# Mutations in an antibody Fv directed at an HTH arsR-type domain

The target was an HTH arsR-type domain-containing protein.

Target sequence: MVQFVHPARQDITLAGVLAALADPARLMIVKSLIGQKDCMSCTAAAPCPDMAKSTLSNHFRVLREAGLIHTTKQGVEHRNAVRVADINARFPGLLKTILKHADE

Starting Fv, with heavy chain (HC) and light chain (LC) each numbered sequentially: VH: QVQLVQSGAEVKKPGASVKVSCKAFGYNLEQYYVHWVRQAPGQGLEWVGWILPFLEATNYAQKFQGRVTMTRDTSISTAYMELSRLRSDDTAVYYCARLNSHTWGLGIWGQGTMVTVSS VL: DIQMTQSPSSVSASVGDRVTIACRASESVRSRLNWYQQRPGKAPQLLIYAASSLASGVPSRFSGSGSGTDFTLTINSLQPEDFATYYCQQAANGRYTFGGGTKLEIK

This is the structural model for those sequences.
Amino acid sequence: MVQFVHPARQDITLAGVLAALADPARLMIVKSLIGQKDCMSCTAAAPCPDMAKSTLSNHFRVLREAGLIHTTKQGVEHRNAVRVADINARFPGLLKTILKHADE
Amino acid sequence: QVQLVQSGAEVKKPGASVKVSCKAFGYNLEQYYVHWVRQAPGQGLEWVGWILPFLEATNYAQKFQGRVTMTRDTSISTAYMELSRLRSDDTAVYYCARLNSHTWGLGIWGQGTMVTVSS
Amino acid sequence: DIQMTQSPSSVSASVGDRVTIACRASESVRSRLNWYQQRPGKAPQLLIYAASSLASGVPSRFSGSGSGTDFTLTINSLQPEDFATYYCQQAANGRYTFGGGTKLEIK
């Protein structure tokens, strides 16, 4: 049973990370996850992008396959977390710099 | 193995500030959220806020906005909480705790730091 | 902020009893609810996460249930070491709100 594909730390590429973060929606999703907020539903008041569930799910898949987030099952639901340790180990300072400028 | 060790008890007068330290052992401080939780004598747990040391990103409970500052010094693996303009009802034990990324619970706690505010 | 209400505020029970503690959230937190145990003079310890999952090393006499807004912690066959205060805490919105606590006194 394969639920989610997460690249190993050493398989995370710079090009993959940059391509995944080139979308403003995915940047905002990553910022929201850093705040420990993820969408409880597309209509929830939590600060996450307000978009269709299929579109949001695809953004999570792109982030996951690039190695930016890890998705786990918690009970009947899934939780997403930014792979801070892995990204920082691969590209020291990169994620911090990108997120500092994400509102510019 | 993984451990959080906090600075010692403090006695302060109203209007002063206190800075509590929380030193991390056995893991990389930068990579995990550190939460601060306080408990007044005989009272329940009250969330103060968190810091993600990697970004120095913070989130504070509304009640403490404007009076609390959370920082870190990664060179000595230490997180800090500073509370200013102290009042007697700030008398409490202040805990630091590390968020467990697998459970999303506060799995590792410091021993607590008693802060007493009295005239 | 999401308000967390615990009941009862205290309970007295005997060794061997079954005790149930309730926690209610002011809005849905789905399954993102944790339970902590705090023994007198000690830091809290994570007991249950994600509403029903036991943290490492927690005896099976502890169980949690619920989702959405209504949650319970159950302790089967109380032991003397279970004398403590229990707190629920929501982890749904990045602002960790605790319930008011339930003090368990063993007769």
């Amino acid at each position: 049973m394969v639920q989610f594909v997460h690249p190993a730390r050493q398989d995370i590429t710079l090009a993959g990370v940059l391509a995944a973060l080139a979308d403003p929606a995915r940047l905002m999703i990553v910022k929201s996850l850093i705040g420990q907020k993820d969408c409880m539903s597309c209509t929830a008041a939590a600060p996450c992008p307000d978009m269709a569930k299929s579109t949001l799910s695809n953004h999570f898949r792109v982030l996951r396959e690039a190695g930016l987030i890890h998705t786990t099952k918690q009970g009947v639901e899934h939780r997403n977390a930014v792979r801070v340790a892995d990204i920082n180990a691969r590209f020291p300072g990169l994620l911090k710099t990108i997120l500092k400028h994400a509102d510019e | 193995q993984v451990q959080l060790v906090q600075s010692g008890a403090e006695v302060k007068k109203p209007g002063a500030s206190v800075k509590v330290s929380c030193k991390a052992f056995g893991y990389n401080l930068e990579q995990y959220y550190v939460h601060w939780v306080r408990q007044a004598p005989g009272q329940g747990l009250e969330w103060v806020g968190w810091i993600l040391p990697f970004l120095e990103a913070t989130n504070y409970a509304q009640k403490f906005q404007g009076r609390v500052t959370m920082t870190r010094d990664t060179s000595i693996s230490t997180a800090y909480m500073e509370l200013s303009r102290l009042r007697s009802d700030d008398t409490a034990v202040y805990y630091c705790a590390r968020l467990n990324s697998h459970t999303w619970g506060l799995g590792i706690w410091g021993q607590g730091t008693m802060v007493t505010v009295s005239s | 902020d999401i308000q967390m209400t615990q009941s009862p505020s205290s309970v007295s029970a005997s060794v061997g009893d079954r005790v149930t503690i309730a926690c209610r959230a002011s809005e849905s937190v789905r399954s993102r609810l944790n339970w902590y145990q705090q023994r007198p003079g000690k830091a809290p310890q994570l007991l249950i996460y994600a509403a029903s999952s036991l943290a490492s090393g927690v005896p099976s006499r502890f169980s949690g249930s619920g989702s959405g807004t209504d949650f319970t912690l159950t302790i089967n066959s109380l032991q003397p070491e279970d004398f403590a205060t229990y707190y629920c805490q929501q982890a749904a919105n990045g602002r960790y709100t605790f319930g008011g606590g339930t003090k368990l006194e063993i007769k």

All structures and mutational effects described here came from calculation, and none was measured in the laboratory.

1. With HC S101T, in CDR-H3, predicted binding was greatly improved over the starting design. The serine had made no persistent contact with the target. Threonine packed against target Ala81 and formed a backbone hydrogen bond to target His70. Next to it, HC His102 gave up its backbone hydrogen bond to target Gln74 and settled against target His70 and Thr72, while HC Trp50 gained contact with target Gln36. The added methyl group and the branching at the β-carbon probably helped seat the loop on the target's strands. This variant became the reference, the design on which further mutations were made and judged.

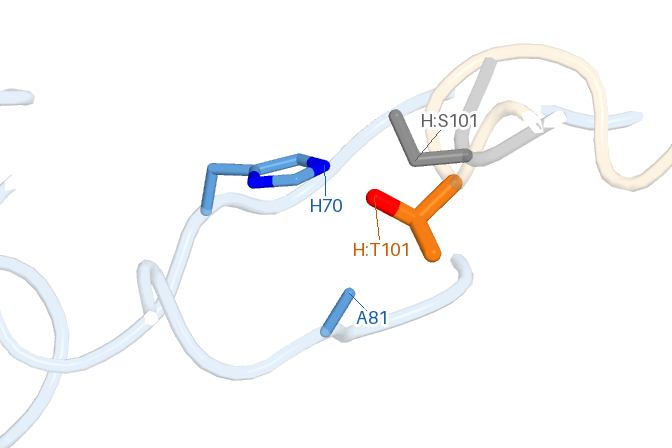
HC S101T is shown with target His70 and Ala81, the old side chain in gray, the new one in orange and the target residues in blue. Dashes in these pictures mark polar contacts in a single prediction; the description keeps to bonds found in a majority of the models.

2. The CDR-H1 mutation HC Y33T was strongly disfavored by the calculation. Tyrosine had formed a hydrogen bond to the backbone of target Ile34, near the end of a helix, and had rested against target Gln36 in the following loop. Threonine also carries a hydroxyl group but was presumably too short to reach the same site. The variant could not be placed reliably on the target, so its contacts were unknown. The reference was retained.

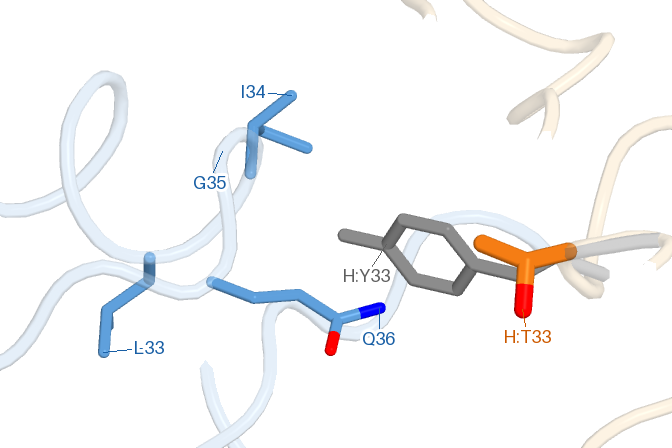
HC Y33T is superimposed on the reference pose, beside target Leu33, Ile34, Gly35 and Gln36.

3. LC A92T, in CDR-L3, gave a higher predicted affinity. Alanine had only grazed target Ser41 and Arg79, and threonine had no lasting target contact, so direct interactions did not explain the gain. Nearby, however, LC Gly94 acquired a main-chain hydrogen bond with the backbone of target Gln36. The threonine may have acted indirectly, by favoring a loop conformation suited to that bond. The mutation was carried forward with HC S101T in the new reference.

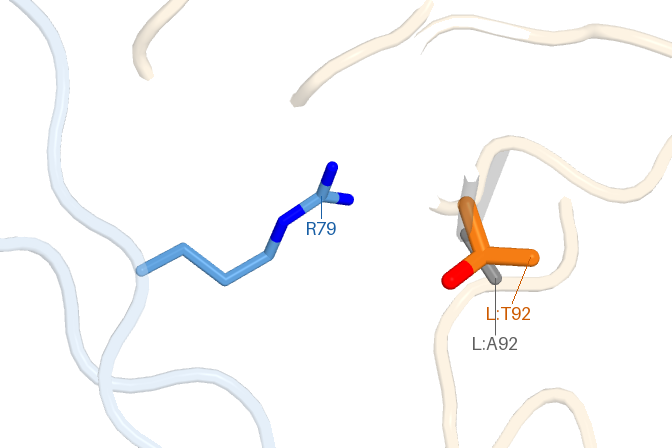
LC A92T is shown near target Arg79.

4. The CDR-H1 variant HC Y33P was expected to be a much weaker binder. In the reference, the tyrosine was hydrogen-bonded to the backbone of target Leu33 and Ile34 and lay against target Gln36. Proline, which has no hydrogen bond donor, kept only a marginal contact with that glutamine. Packing was also lost between HC Gln31 and target Val84, HC Leu55 and target Ile34, and HC Thr101 and target Ala81, suggesting a disturbance across the heavy-chain loops. HC His102 regained its backbone bond to target Gln74, which evidently did not compensate. Tyrosine was kept.

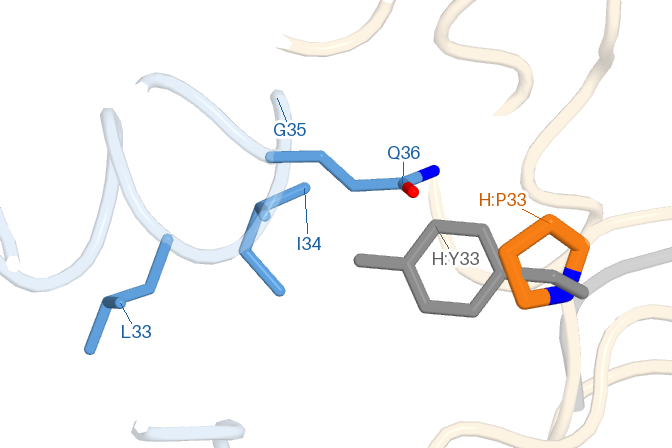
HC Y33P is shown with target Leu33, Ile34, Gly35 and Gln36.

5. HC T101E, in CDR-H3, reduced predicted binding. Glutamate packed against target Ala81 as threonine had, and the backbone bond from HC His102 to target Gln74 reappeared, so the contacts offered no clear cause. One possibility was the cost of partly desolvating a carboxylate beside a nonpolar methyl group. With serine also inferior, the site seemed to prefer a compact side chain with some hydrophobic surface. Threonine remained in the reference.

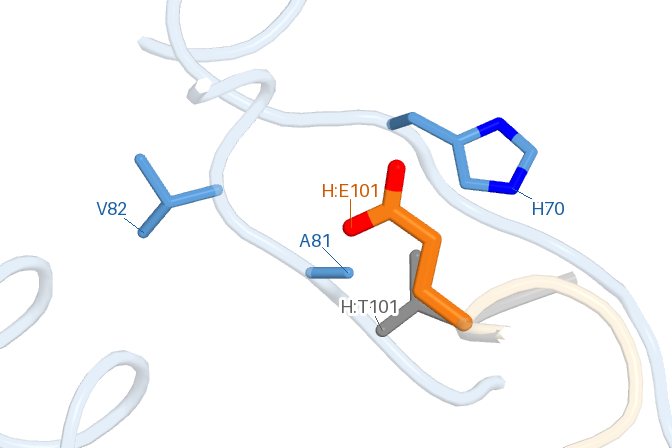
HC T101E is shown with target His70, Ala81 and Val82.

6. Predicted binding was essentially unchanged by LC R30N, in CDR-L1. Arginine had packed against target Glu77 and formed a salt bridge with it. Asparagine preserved the packing and replaced the ion pair with a hydrogen bond. Elsewhere, LC Arg32 lost its salt bridge to target Asp38, and HC Tyr33 gained packing against target Ile34. These changes either balanced one another or were individually small. The mutation was not carried forward.

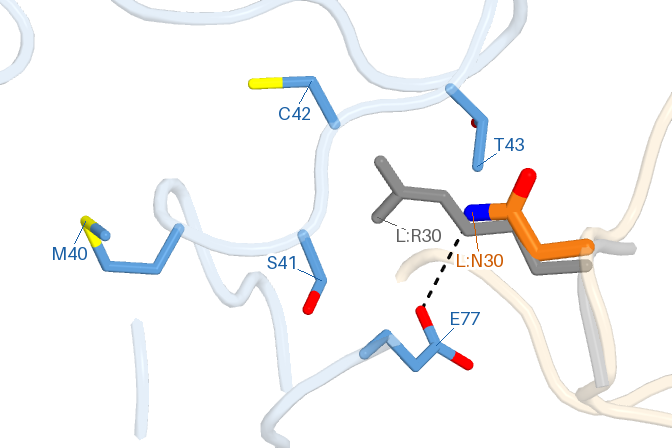
LC R30N is shown with target Met40, Ser41, Cys42, Thr43 and Glu77.

7. LC R30L, at the same position, was neither favored nor disfavored by the calculation. Leucine still lay against target Glu77, although its side chain could form neither a salt bridge nor a hydrogen bond. Since charged, polar and aliphatic residues fared alike, the arginine's ion pair probably contributed little. This is common at protein surfaces, where water competes effectively for both charges. The reference kept its arginine.

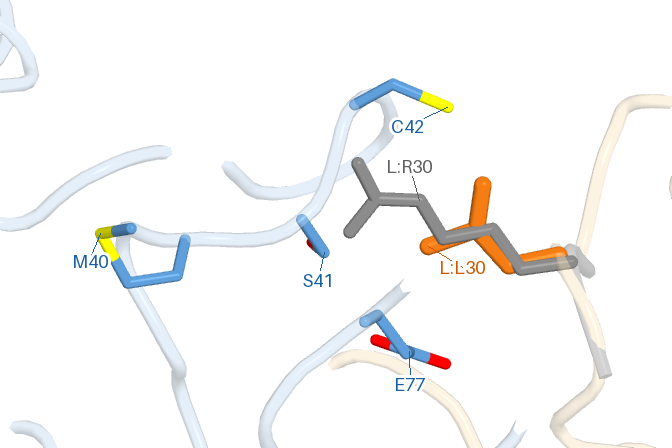
LC R30L is shown with target Met40, Ser41, Cys42 and Glu77.

8. For HC Y33H, in CDR-H1, predicted affinity was much lower. Histidine reproduced much of the tyrosine's role, bonding to the backbone of target Ile34 and packing against target Gln36, to which it also formed a hydrogen bond. Missing were the bond to the backbone of target Leu33 and the contact between HC Leu55 and target Ile34. The penalty was larger than these differences would suggest. The shorter, more polar ring may have satisfied similar partners only with a poorer overall fit. The reference stood.

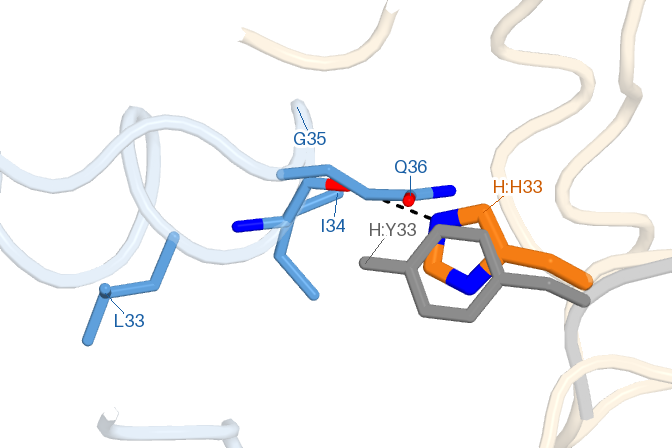
HC Y33H is shown with target Leu33, Ile34, Gly35 and Gln36.

9. HC Y33M sharply reduced predicted binding. No dependable model of the complex emerged, leaving the methionine without assignable contacts. Its side chain is long but flexible, and offers neither a flat ring to set against target Gln36 nor a donor for the target backbone. Taken together, the substitutions here suggested that tyrosine's reach, ring and hydroxyl group were needed in combination. The variant was set aside.

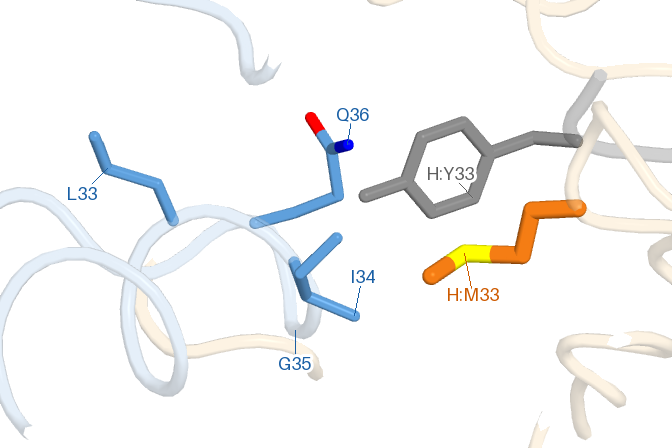
HC Y33M is shown with target Leu33, Ile34, Gly35 and Gln36.

10. The calculation heavily disfavored HC W50T, in CDR-H2. Tryptophan had covered target Gly35 and Gln36, whereas threonine made no consistent contact, and HC Leu55 also lost its packing against target Ile34. Glycine leaves its backbone open to close approach by a flat ring, and removing the indole probably left a gap over this end of the helix. Tryptophan stayed in the reference.

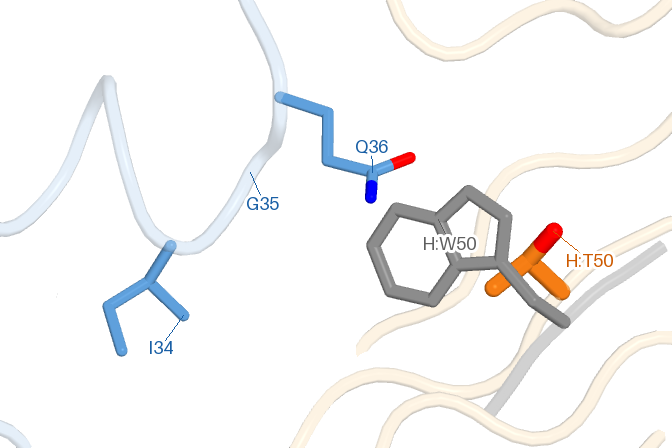
HC W50T is shown with target Ile34, Gly35 and Gln36.

11. HC L55G, also in CDR-H2, was expected to give a far weaker binder. Leucine had nestled among the target's helical residues Ile34, Lys96, Leu99 and Lys100, where aliphatic side chains and lysine methylene groups can provide a nonpolar surface. The glycine variant had no well-defined placement on the target. Loss of hydrophobic packing was a likely cause, perhaps compounded by a more flexible loop. Leucine was retained.

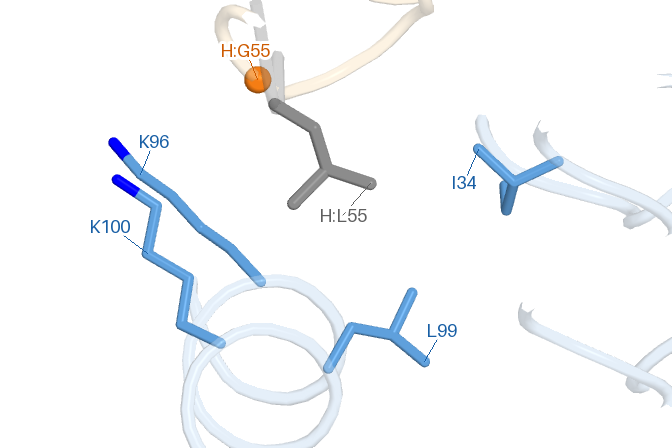
HC L55G is superimposed on the reference pose, beside target Ile34, Lys96, Leu99 and Lys100.

12. Predicted affinity was lower with HC H102S, in CDR-H3. The histidine had packed against His70 on a strand of the target, while serine only brushed target Gln74. The smaller side chain apparently could not replace the surface supplied by the imidazole ring, although the cost was less than at HC positions 33, 50 and 55. The reference did not change.

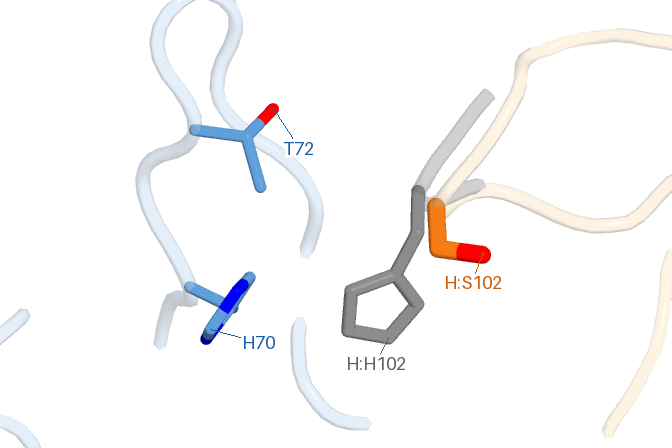
HC H102S is shown with target His70 and Thr72.

13. With HC W50Y, in CDR-H2, predicted binding was greatly reduced. Tyrosine maintained the contact with target Gln36 and formed a hydrogen bond to the backbone of target Gly35, but it no longer packed against that glycine. An aromatic ring with an added polar interaction was therefore insufficient. As with threonine, the result pointed to the broad face of the indole as the important feature, and tryptophan was kept.

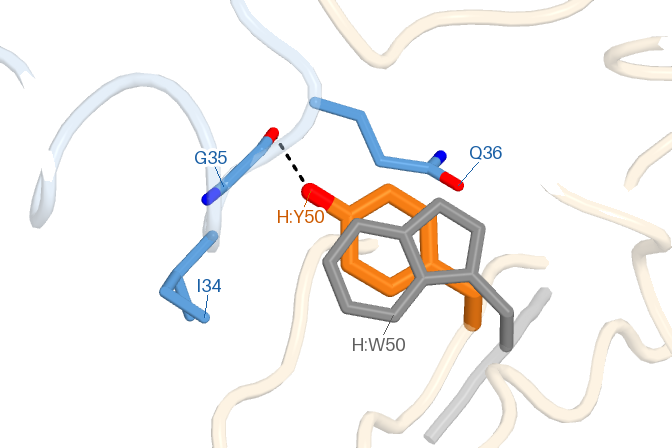
HC W50Y is shown with target Ile34, Gly35 and Gln36.

14. LC Y96F, in CDR-L3, had a much lower predicted affinity than the reference. Tyrosine had both packed against target Gln36 and formed a hydrogen bond with it. Phenylalanine, lacking only the hydroxyl group, lost the bond and scarcely reached the glutamine. The hydroxyl may have helped position a target residue against which HC Tyr33, Trp50 and Trp104 also packed. The mutation was not adopted.

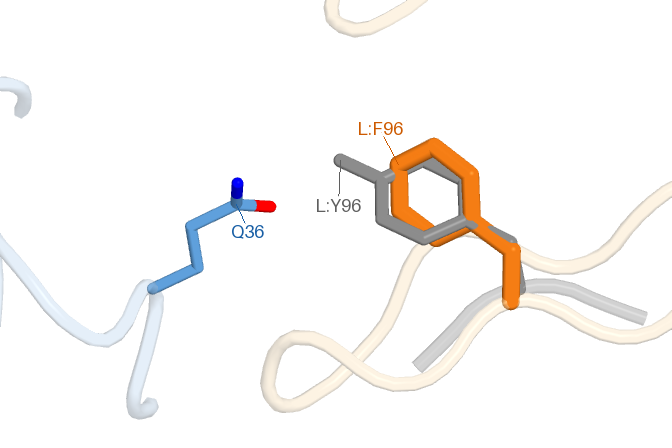
LC Y96F is shown with target Gln36.

15. HC Q31D, in CDR-H1, was favored by the calculation. Glutamine had lain against Val84 and Ala85 on a target helix. The shorter aspartate gave up the valine contact, kept the alanine contact and formed a hydrogen bond to target Asn88. Its neighbor HC Tyr32 also came to rest against target Ala85. A carboxylate is a good acceptor for an asparagine amide, and this bond and the added packing plausibly outweighed the lost contact. The variant became the reference.

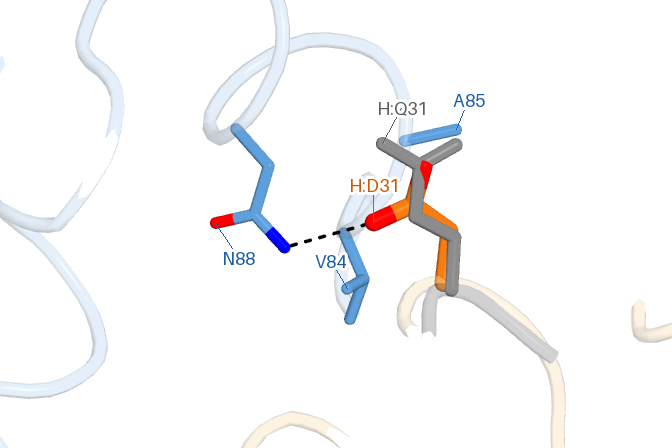
HC Q31D is shown with target Val84, Ala85 and Asn88.

The best design overall combined HC Q31D, HC S101T and LC A92T. Its interface was modelled with confidence, and it was expected to be a much stronger binder than the starting Fv.

Final sequence: VH: QVQLVQSGAEVKKPGASVKVSCKAFGYNLEDYYVHWVRQAPGQGLEWVGWILPFLEATNYAQKFQGRVTMTRDTSISTAYMELSRLRSDDTAVYYCARLNTHTWGLGIWGQGTMVTVSS VL: DIQMTQSPSSVSASVGDRVTIACRASESVRSRLNWYQQRPGKAPQLLIYAASSLASGVPSRFSGSGSGTDFTLTINSLQPEDFATYYCQQATNGRYTFGGGTKLEIK

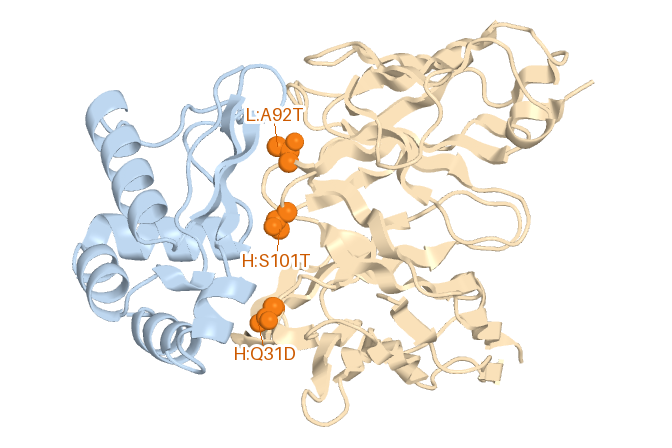
The whole final complex is shown with the target in pale blue, the binder in pale orange and the side chains that differ from the start as orange spheres.

The predictions favored, above all, a close aromatic fit around the target segment from Leu33 to Gln36. This called for tyrosine at HC 33 to reach the helix backbone, tryptophan at HC 50 to cover target Gly35 and Gln36, and tyrosine at LC 96 to form a hydrogen bond with that glutamine. The adjoining helical surface favored the aliphatic bulk of HC Leu55 over glycine. HC Leu52, Phe54 and Trp104 also packed against the target, but their contributions were not tested.

Along the target's strands, the calculation preferred a compact, branched threonine at HC 101 and a histidine ring at HC 102. It also favored aspartate at HC 31 as an acceptor for target Asn88, and threonine at LC 92, possibly for its effect on loop shape. LC 30 tolerated charged, polar and nonpolar residues alike. The changes to avoid were a glutamate beside target Ala81, truncation of the packing side chains, and even conservative aromatic exchanges around target Gln36.